# Substitutions in a minibinder against an anti-restriction nuclease

Target, an anti-restriction nuclease: MTTYKSSLDAPVLSRIETEQQRLNICYKIADWWDGRLLQRRIVCAANRFKLKTGGYLVIPGSRHYSKDMAEVIDQVRDKVVSDHVTGQNQGFIDQWGEYFTREEALVIATHAGQINTVRPKSGPADELFSEDLY

Starting binder: GKLSEPEATRRRVYLELLQQFAVKYFEEKGPHATGPENEKIKKEFRKALKEFKKAMKEFEKTGDDTEAMRLIKKLKDLVRQLQ

Folding the sequences together gives this model.
């Protein structure tokens, strides 16, 4: 189980204040000796829960609190501080399982061309919602 | 020729991510790499990192990434030499 830094610990990518920082989170170097630059893509919704033992657990799902996600939450409810999370703890994961907030994920998904332009934007203009993807 | 604006933007991202990766590995290996030879390598790494920052400013002004790329290779080589 990979422990993610919480929003309370201010992860490096949770504060994207410059255009350069916005561009940098849209990519990952897959192999630093080979130097391949890979475009990051959002895969699905994920909730981030604080564990009673410290650290965090990221649970992905088709949408935030969808039935598939809720079934996993049910199995671990006694290990998390709260099974009701909001704000920066309702986010997304990329194709490597890395967690991003709604703000970070919107930047990533927009750059990767993943935003559905047929419907009006869901929610605030600066936050990704799963309805923006599918 | 001169890189297009999208190509220059992608090149800047590439170089900056490689530098961040080099720093990550340097910070992971450094505490375990002791002795006078390793301390010389660490000093050279920190100097090369300062030079890289200057080379990135030059790349931004001129589009010429020759020095930035040379310094990325040097940073990689220095990390590989630790131990």

All structures and binding outcomes described here were computed, not measured.

## 1. R12H, L18W, Q20H

This mutant was predicted to bind more weakly than the template, the best design so far, which here was the starting binder. In the template's first helix, Arg12 hydrogen-bonded to target Gln20, Leu18 lay against target Ile29, and the binder's own Gln20 only grazed target Asn24. The mutant could not be placed reliably on the target. Losing arginine's reach or crowding Ile29 with an indole might each explain that.

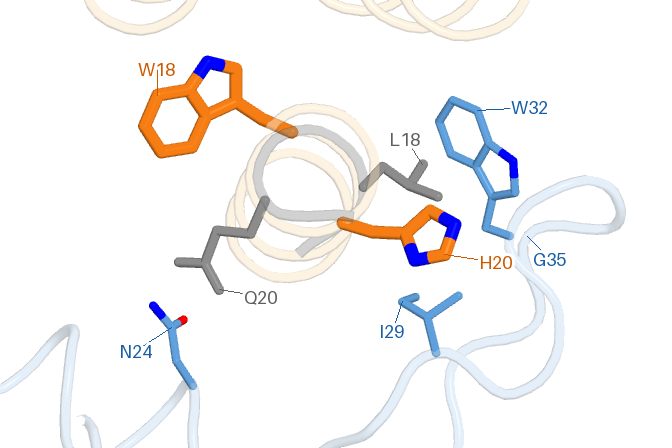
L18W and Q20H laid onto the template's pose near target Asn24, Ile29 and Trp32, with old side chains gray, new ones orange and target residues blue. In every panel, a dashed line is a polar contact in that particular model; the discussion ignores those that don't recur across predictions.

## 2. L17F, F21W, K76A

Predicted affinity decreased with these substitutions. Leu17 had nestled among target Asn24, Tyr27 and Ile29, while Phe21 and, from the third helix, Lys76 flanked target Trp32. Enlarging two side chains and truncating another may have spoiled that fit, but the model was too uncertain to show how.

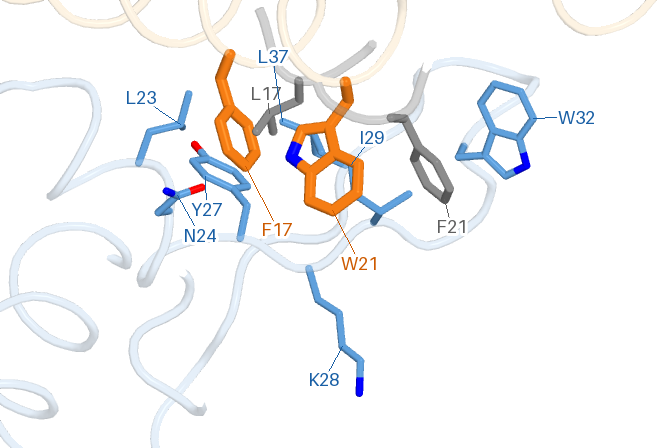
L17F and F21W with target Asn24, Tyr27, Ile29 and Trp32.

## 3. L18M

L18M alone was predicted to strengthen binding, and this mutant became the template. Leucine had contacted target Ile29; methionine kept that contact and also reached target Trp32. Its unbranched, flexible side chain probably suits the space between the two hydrophobic residues. The gain came even though binder Tyr25 lost contact with target Trp33.

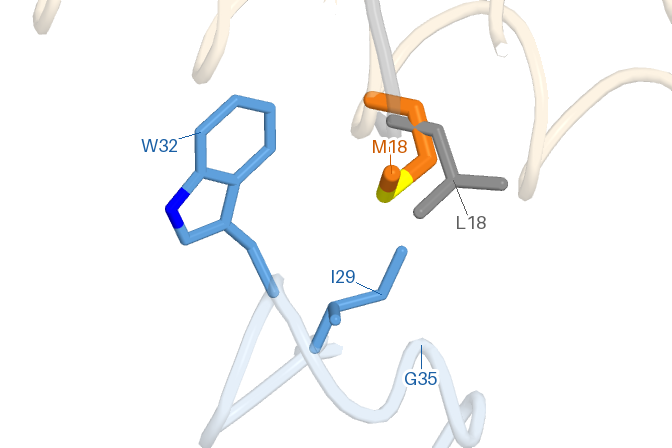
L18M beside target Ile29, Trp32 and Gly35.

## 4. L17Q, F21Y, A22G

These substitutions left predicted affinity about the same and were not kept. Gln17 hydrogen-bonded to target Asn24 and to the backbone of Asn24, Tyr27 and Ile29, where leucine had offered only nonpolar contact. Tyr21 kept phenylalanine's contacts with target Ile29 and Trp32 and added a hydrogen bond to the Ile29 backbone. Gly22, however, gave up most of alanine's contact with Trp32. The new bonds may simply have offset the costs of burying polar groups and putting glycine in a helix.

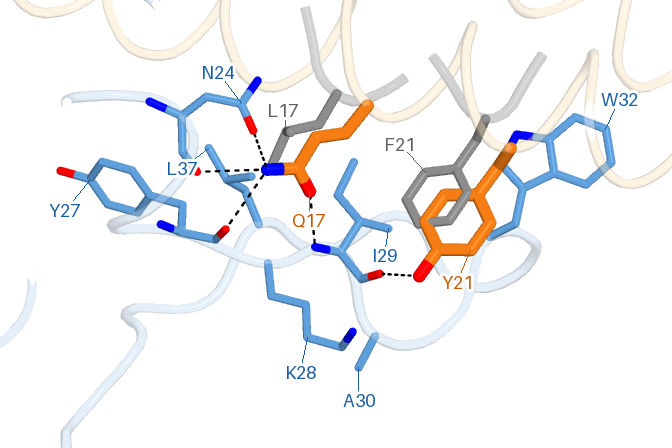
L17Q and F21Y with target Asn24, Tyr27, Ile29 and Trp32.

## 5. F21E, Y25H, E27N

This mutant was expected to be a stronger binder and replaced the template. His25 stayed against target Trp32, as tyrosine had, and added a hydrogen bond to it. Glu21 also lay along Trp32 but lost phenylalanine's contact with target Ile29, and binder Glu16 slipped away from target Gln20. Binder position 27 made no lasting contact before or after. The histidine bond is an attractive explanation, though no substitution was tested alone.

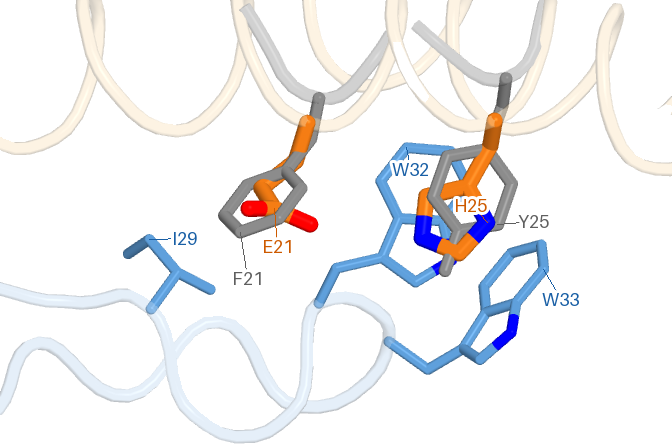
F21E and Y25H near target Ile29, Trp32 and Trp33.

## 6. G35S

Predicted binding was essentially unchanged by G35S, so the template stood. This position lies in a binder loop, and neither glycine nor serine made steady contact with the target.

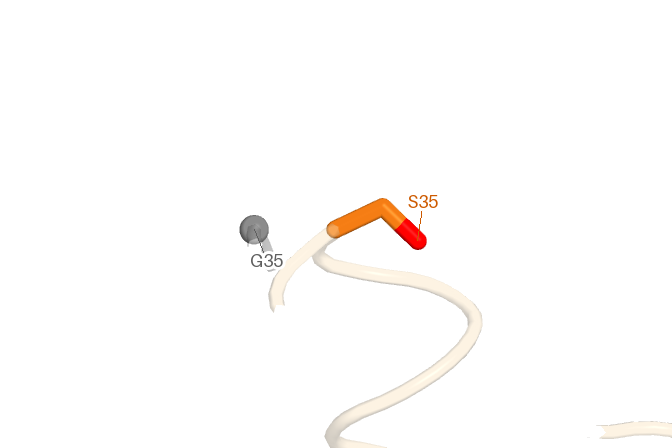
G35S in the binder, with no target residue close enough to draw.

## 7. R10Y, E16K, E21L

Together these were predicted to weaken binding greatly. Arg10 had rested on target Leu37 and hydrogen-bonded to its backbone, Glu16 had skimmed target Gln20 and Asn24, and Glu21 had met target Trp32. No trustworthy complex emerged for the mutant. A rigid ring at position 10 or the charge reversal at 16 could be responsible, but the effects cannot be separated.

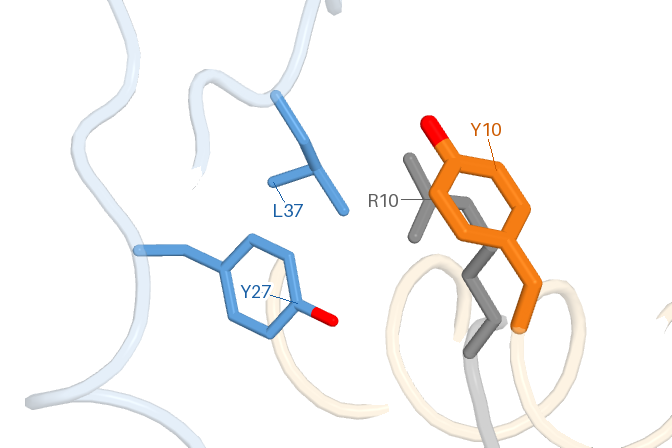
R10Y beside target Tyr27 and Leu37.

## 8. R10E, E21V, V79I

This mutant was expected to bind about as well as the template and was not carried forward. Glu10 lost arginine's backbone hydrogen bond and only brushed target Leu37, while binder Leu17 lost contact with target Lys28. Val21 and, in the third helix, Ile79 met target Trp32 as their predecessors had. Unless the substitutions compensated for one another, neither the Arg10 bond nor the charge at 21 was essential.

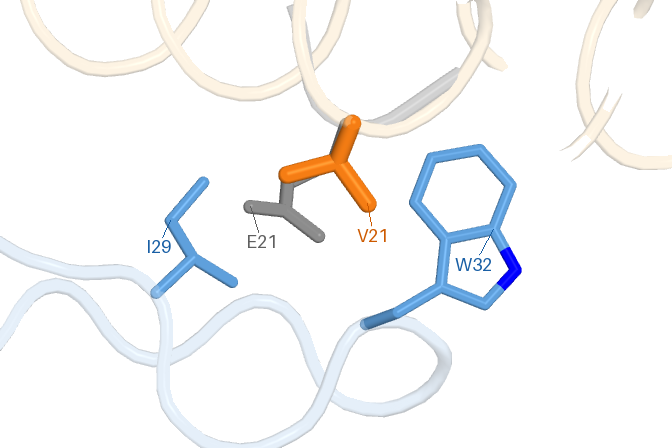
E21V near target Ile29 and Trp32.

## 9. V13A, E21R, R80A

Predicted affinity fell sharply for this mutant. Val13 had fitted among target Leu23, Tyr27 and Leu37, Glu21 against target Trp32, and Arg80 against target Trp33. The mutant's placement was unreliable, so its contacts could not be read. The alanines plausibly stripped packing from both ends of the site, and the charge reversal at 21 may have contributed.

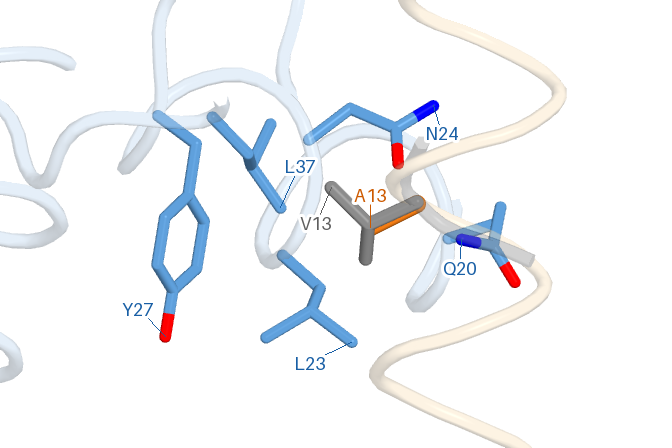
V13A laid onto the template's pose among target Leu23, Tyr27 and Leu37.

## 10. Q20D, H25I, R80V

A weaker binder was expected from this combination. Ile25 still touched target Trp32 but could not make histidine's hydrogen bond, and Val80 took over arginine's contact with target Trp33. Binder Asp20 lost glutamine's faint contact with target Asn24. Elsewhere, binder Tyr14 parted from target Ile29 and binder Leu17 from target Lys28, suggesting that the first helix sat less snugly.

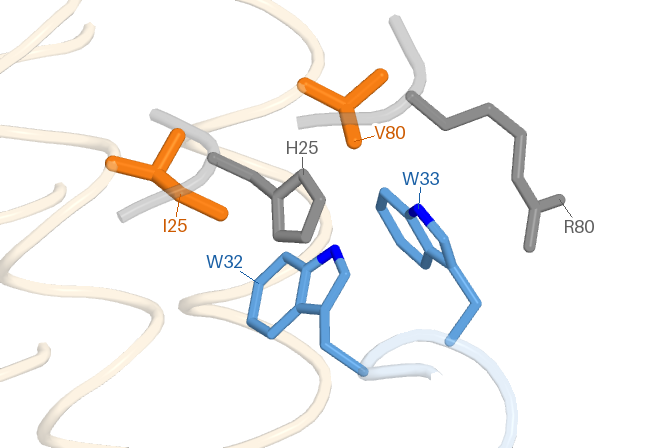
H25I and R80V with target Trp32 and Trp33.

## 11. V13I, E16Q, E21Q

These conservative substitutions were predicted to weaken binding. Ile13 retained valine's contacts with target Leu23, Tyr27 and Leu37, and Gln21 stayed on target Trp32. Gln16 did more than glutamate had, lying against target Gln20 and hydrogen-bonding to target Asn24. The contacts therefore do not explain the decline; tight space at 13 or the loss of negative charge are possibilities.

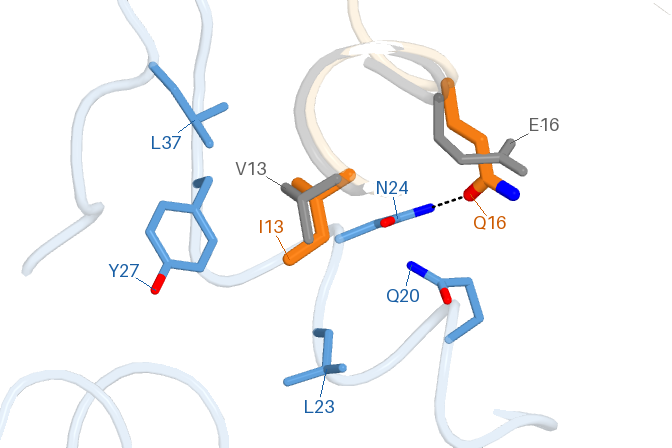
V13I and E16Q with target Gln20, Leu23, Asn24, Tyr27 and Leu37.

## 12. E60A

E60A made no appreciable difference to predicted affinity and was not retained. The position belongs to the binder's second helix, where neither side chain engaged the target.

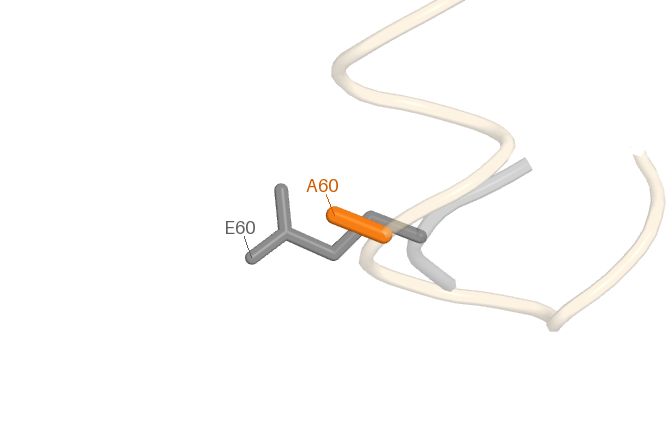
E60A in the binder, with no target residue near enough to show.

## 13. S4T, H25R, K76F

This mutant was expected to be a far weaker binder, and no dependable complex was modelled. Ser4, in a loop, had made no steady contact. His25, however, had hydrogen-bonded to target Trp32, and Lys76 had stretched along target Trp32 and Trp33, bonding to the Trp33 backbone. Phenylalanine cannot supply that bond, and arginine may fit poorly in histidine's place, so disruption around the tryptophans seems the likeliest cause.

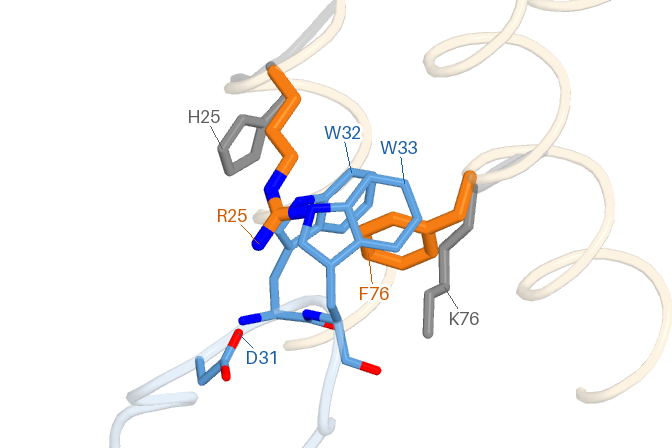
K76F and H25R laid onto the template's pose near target Asp31, Trp32 and Trp33.

## 14. T9K, E16D, V23I

Predicted affinity increased with this set, which became the template. Where Glu16 had only grazed the target helix, the shorter Asp16 settled against target Asn24 and hydrogen-bonded to it, while binder Leu17 lost its own Asn24 contact. Lys9 was as peripheral to target Leu23 as threonine had been, and binder position 23 stayed out of the interface. Asp16 is the most visible candidate for the gain, though it was not isolated. Gln16 also bonded to Asn24 in mutant 11, so that bond alone was no guarantee.

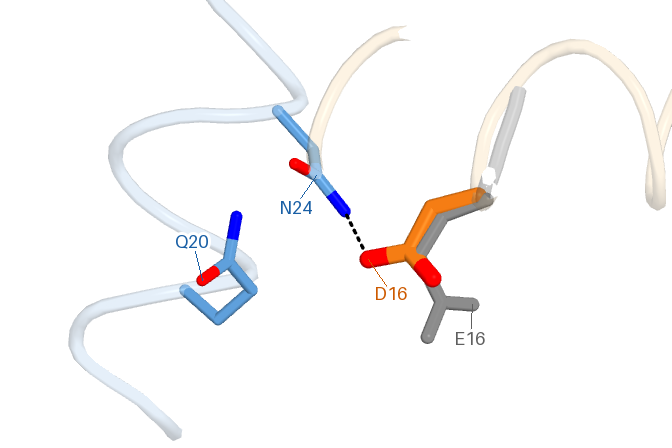
E16D beside target Gln20 and Asn24, with the old binder laid onto the new pose.

## 15. K9E, R12Q, E21R

These substitutions were predicted to weaken binding. Glu9 made fuller contact with target Leu23 than lysine had, Gln12 remained against target Gln20, and Arg21 remained against target Trp32. The losses were in other binder residues: His25 and Lys76 no longer hydrogen-bonded to Trp32, and Leu17 left target Lys28. Arginine at 21 may have disturbed its neighbours, which would also fit mutant 9.

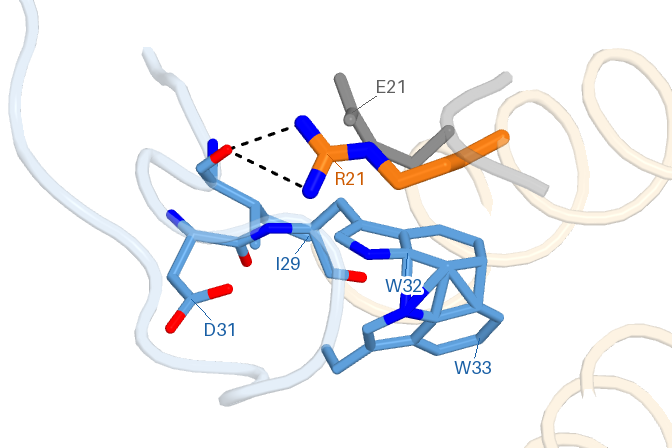
E21R near target Ile29, Asp31, Trp32 and Trp33.

## 16. R10I, E21L, H25L

Predicted affinity held roughly level, and the template stayed. Ile10 made only glancing contact with target Tyr27 and Leu37, where arginine had rested on Leu37. Leu25 kept histidine's contact with target Trp32 without the hydrogen bond, while Leu21 touched target Ile29 as well as Trp32. Extra hydrophobic contact may have balanced the losses. Leu21 alone was thus unlikely to explain mutant 7.

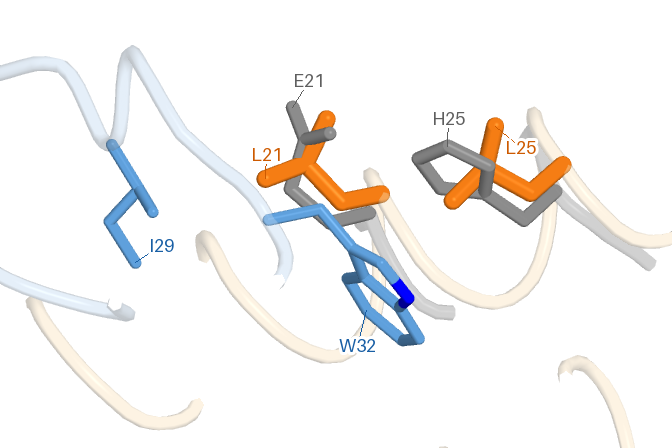
E21L and H25L with target Ile29 and Trp32.

## The best design and what the target wants

Mutant 14 was the best design overall, carrying T9K, E16D, L18M, F21E, V23I, Y25H and E27N. It was predicted to bind far more strongly than the starting binder, with a confidently modelled interface.

Final binder: GKLSEPEAKRRRVYLDLMQQEAIKHFNEKGPHATGPENEKIKKEFRKALKEFKKAMKEFEKTGDDTEAMRLIKKLKDLVRQLQ

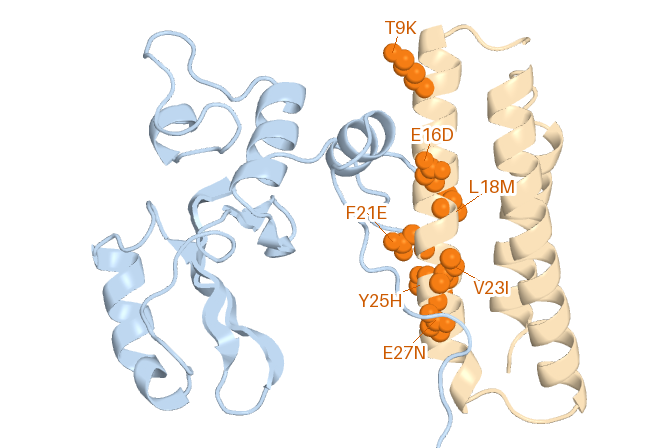
The final complex, with the target pale blue, the binder pale orange and side chains that differ from the start as orange spheres.

The predictions favor a binder that surrounds target Trp32, using Met18, Glu21, Ala22 and His25 from the first helix and Lys76 and Val79 from the third. Flexible, hydrophobic Met18, bridging target Ile29 and Trp32, was the only gain traced to a single substitution. Long side chains at 76 and 80 cover target Trp33, with lysine also bonding to the target backbone. Histidine suited position 25, although leucine was tolerated alongside Leu21. Position 21 accepted glutamate, valine or leucine in suitable combinations.

Farther along the first helix, the models favor valine at 13 among target Leu23, Tyr27 and Leu37, Tyr14 and Leu17 against target Ile29, Arg12 against target Gln20, and a short hydrogen-bond acceptor, Asp16, at target Asn24. Binder position 10 was fairly permissive, and substitutions at 35 and 60 offered nothing.

The predictions argue against arginine at 21 or 25, larger aromatics at 17 or 18, and replacing Arg12, Val13, Lys76 or Arg80. Each of these was tried only with other substitutions, so the cautions remain inferences.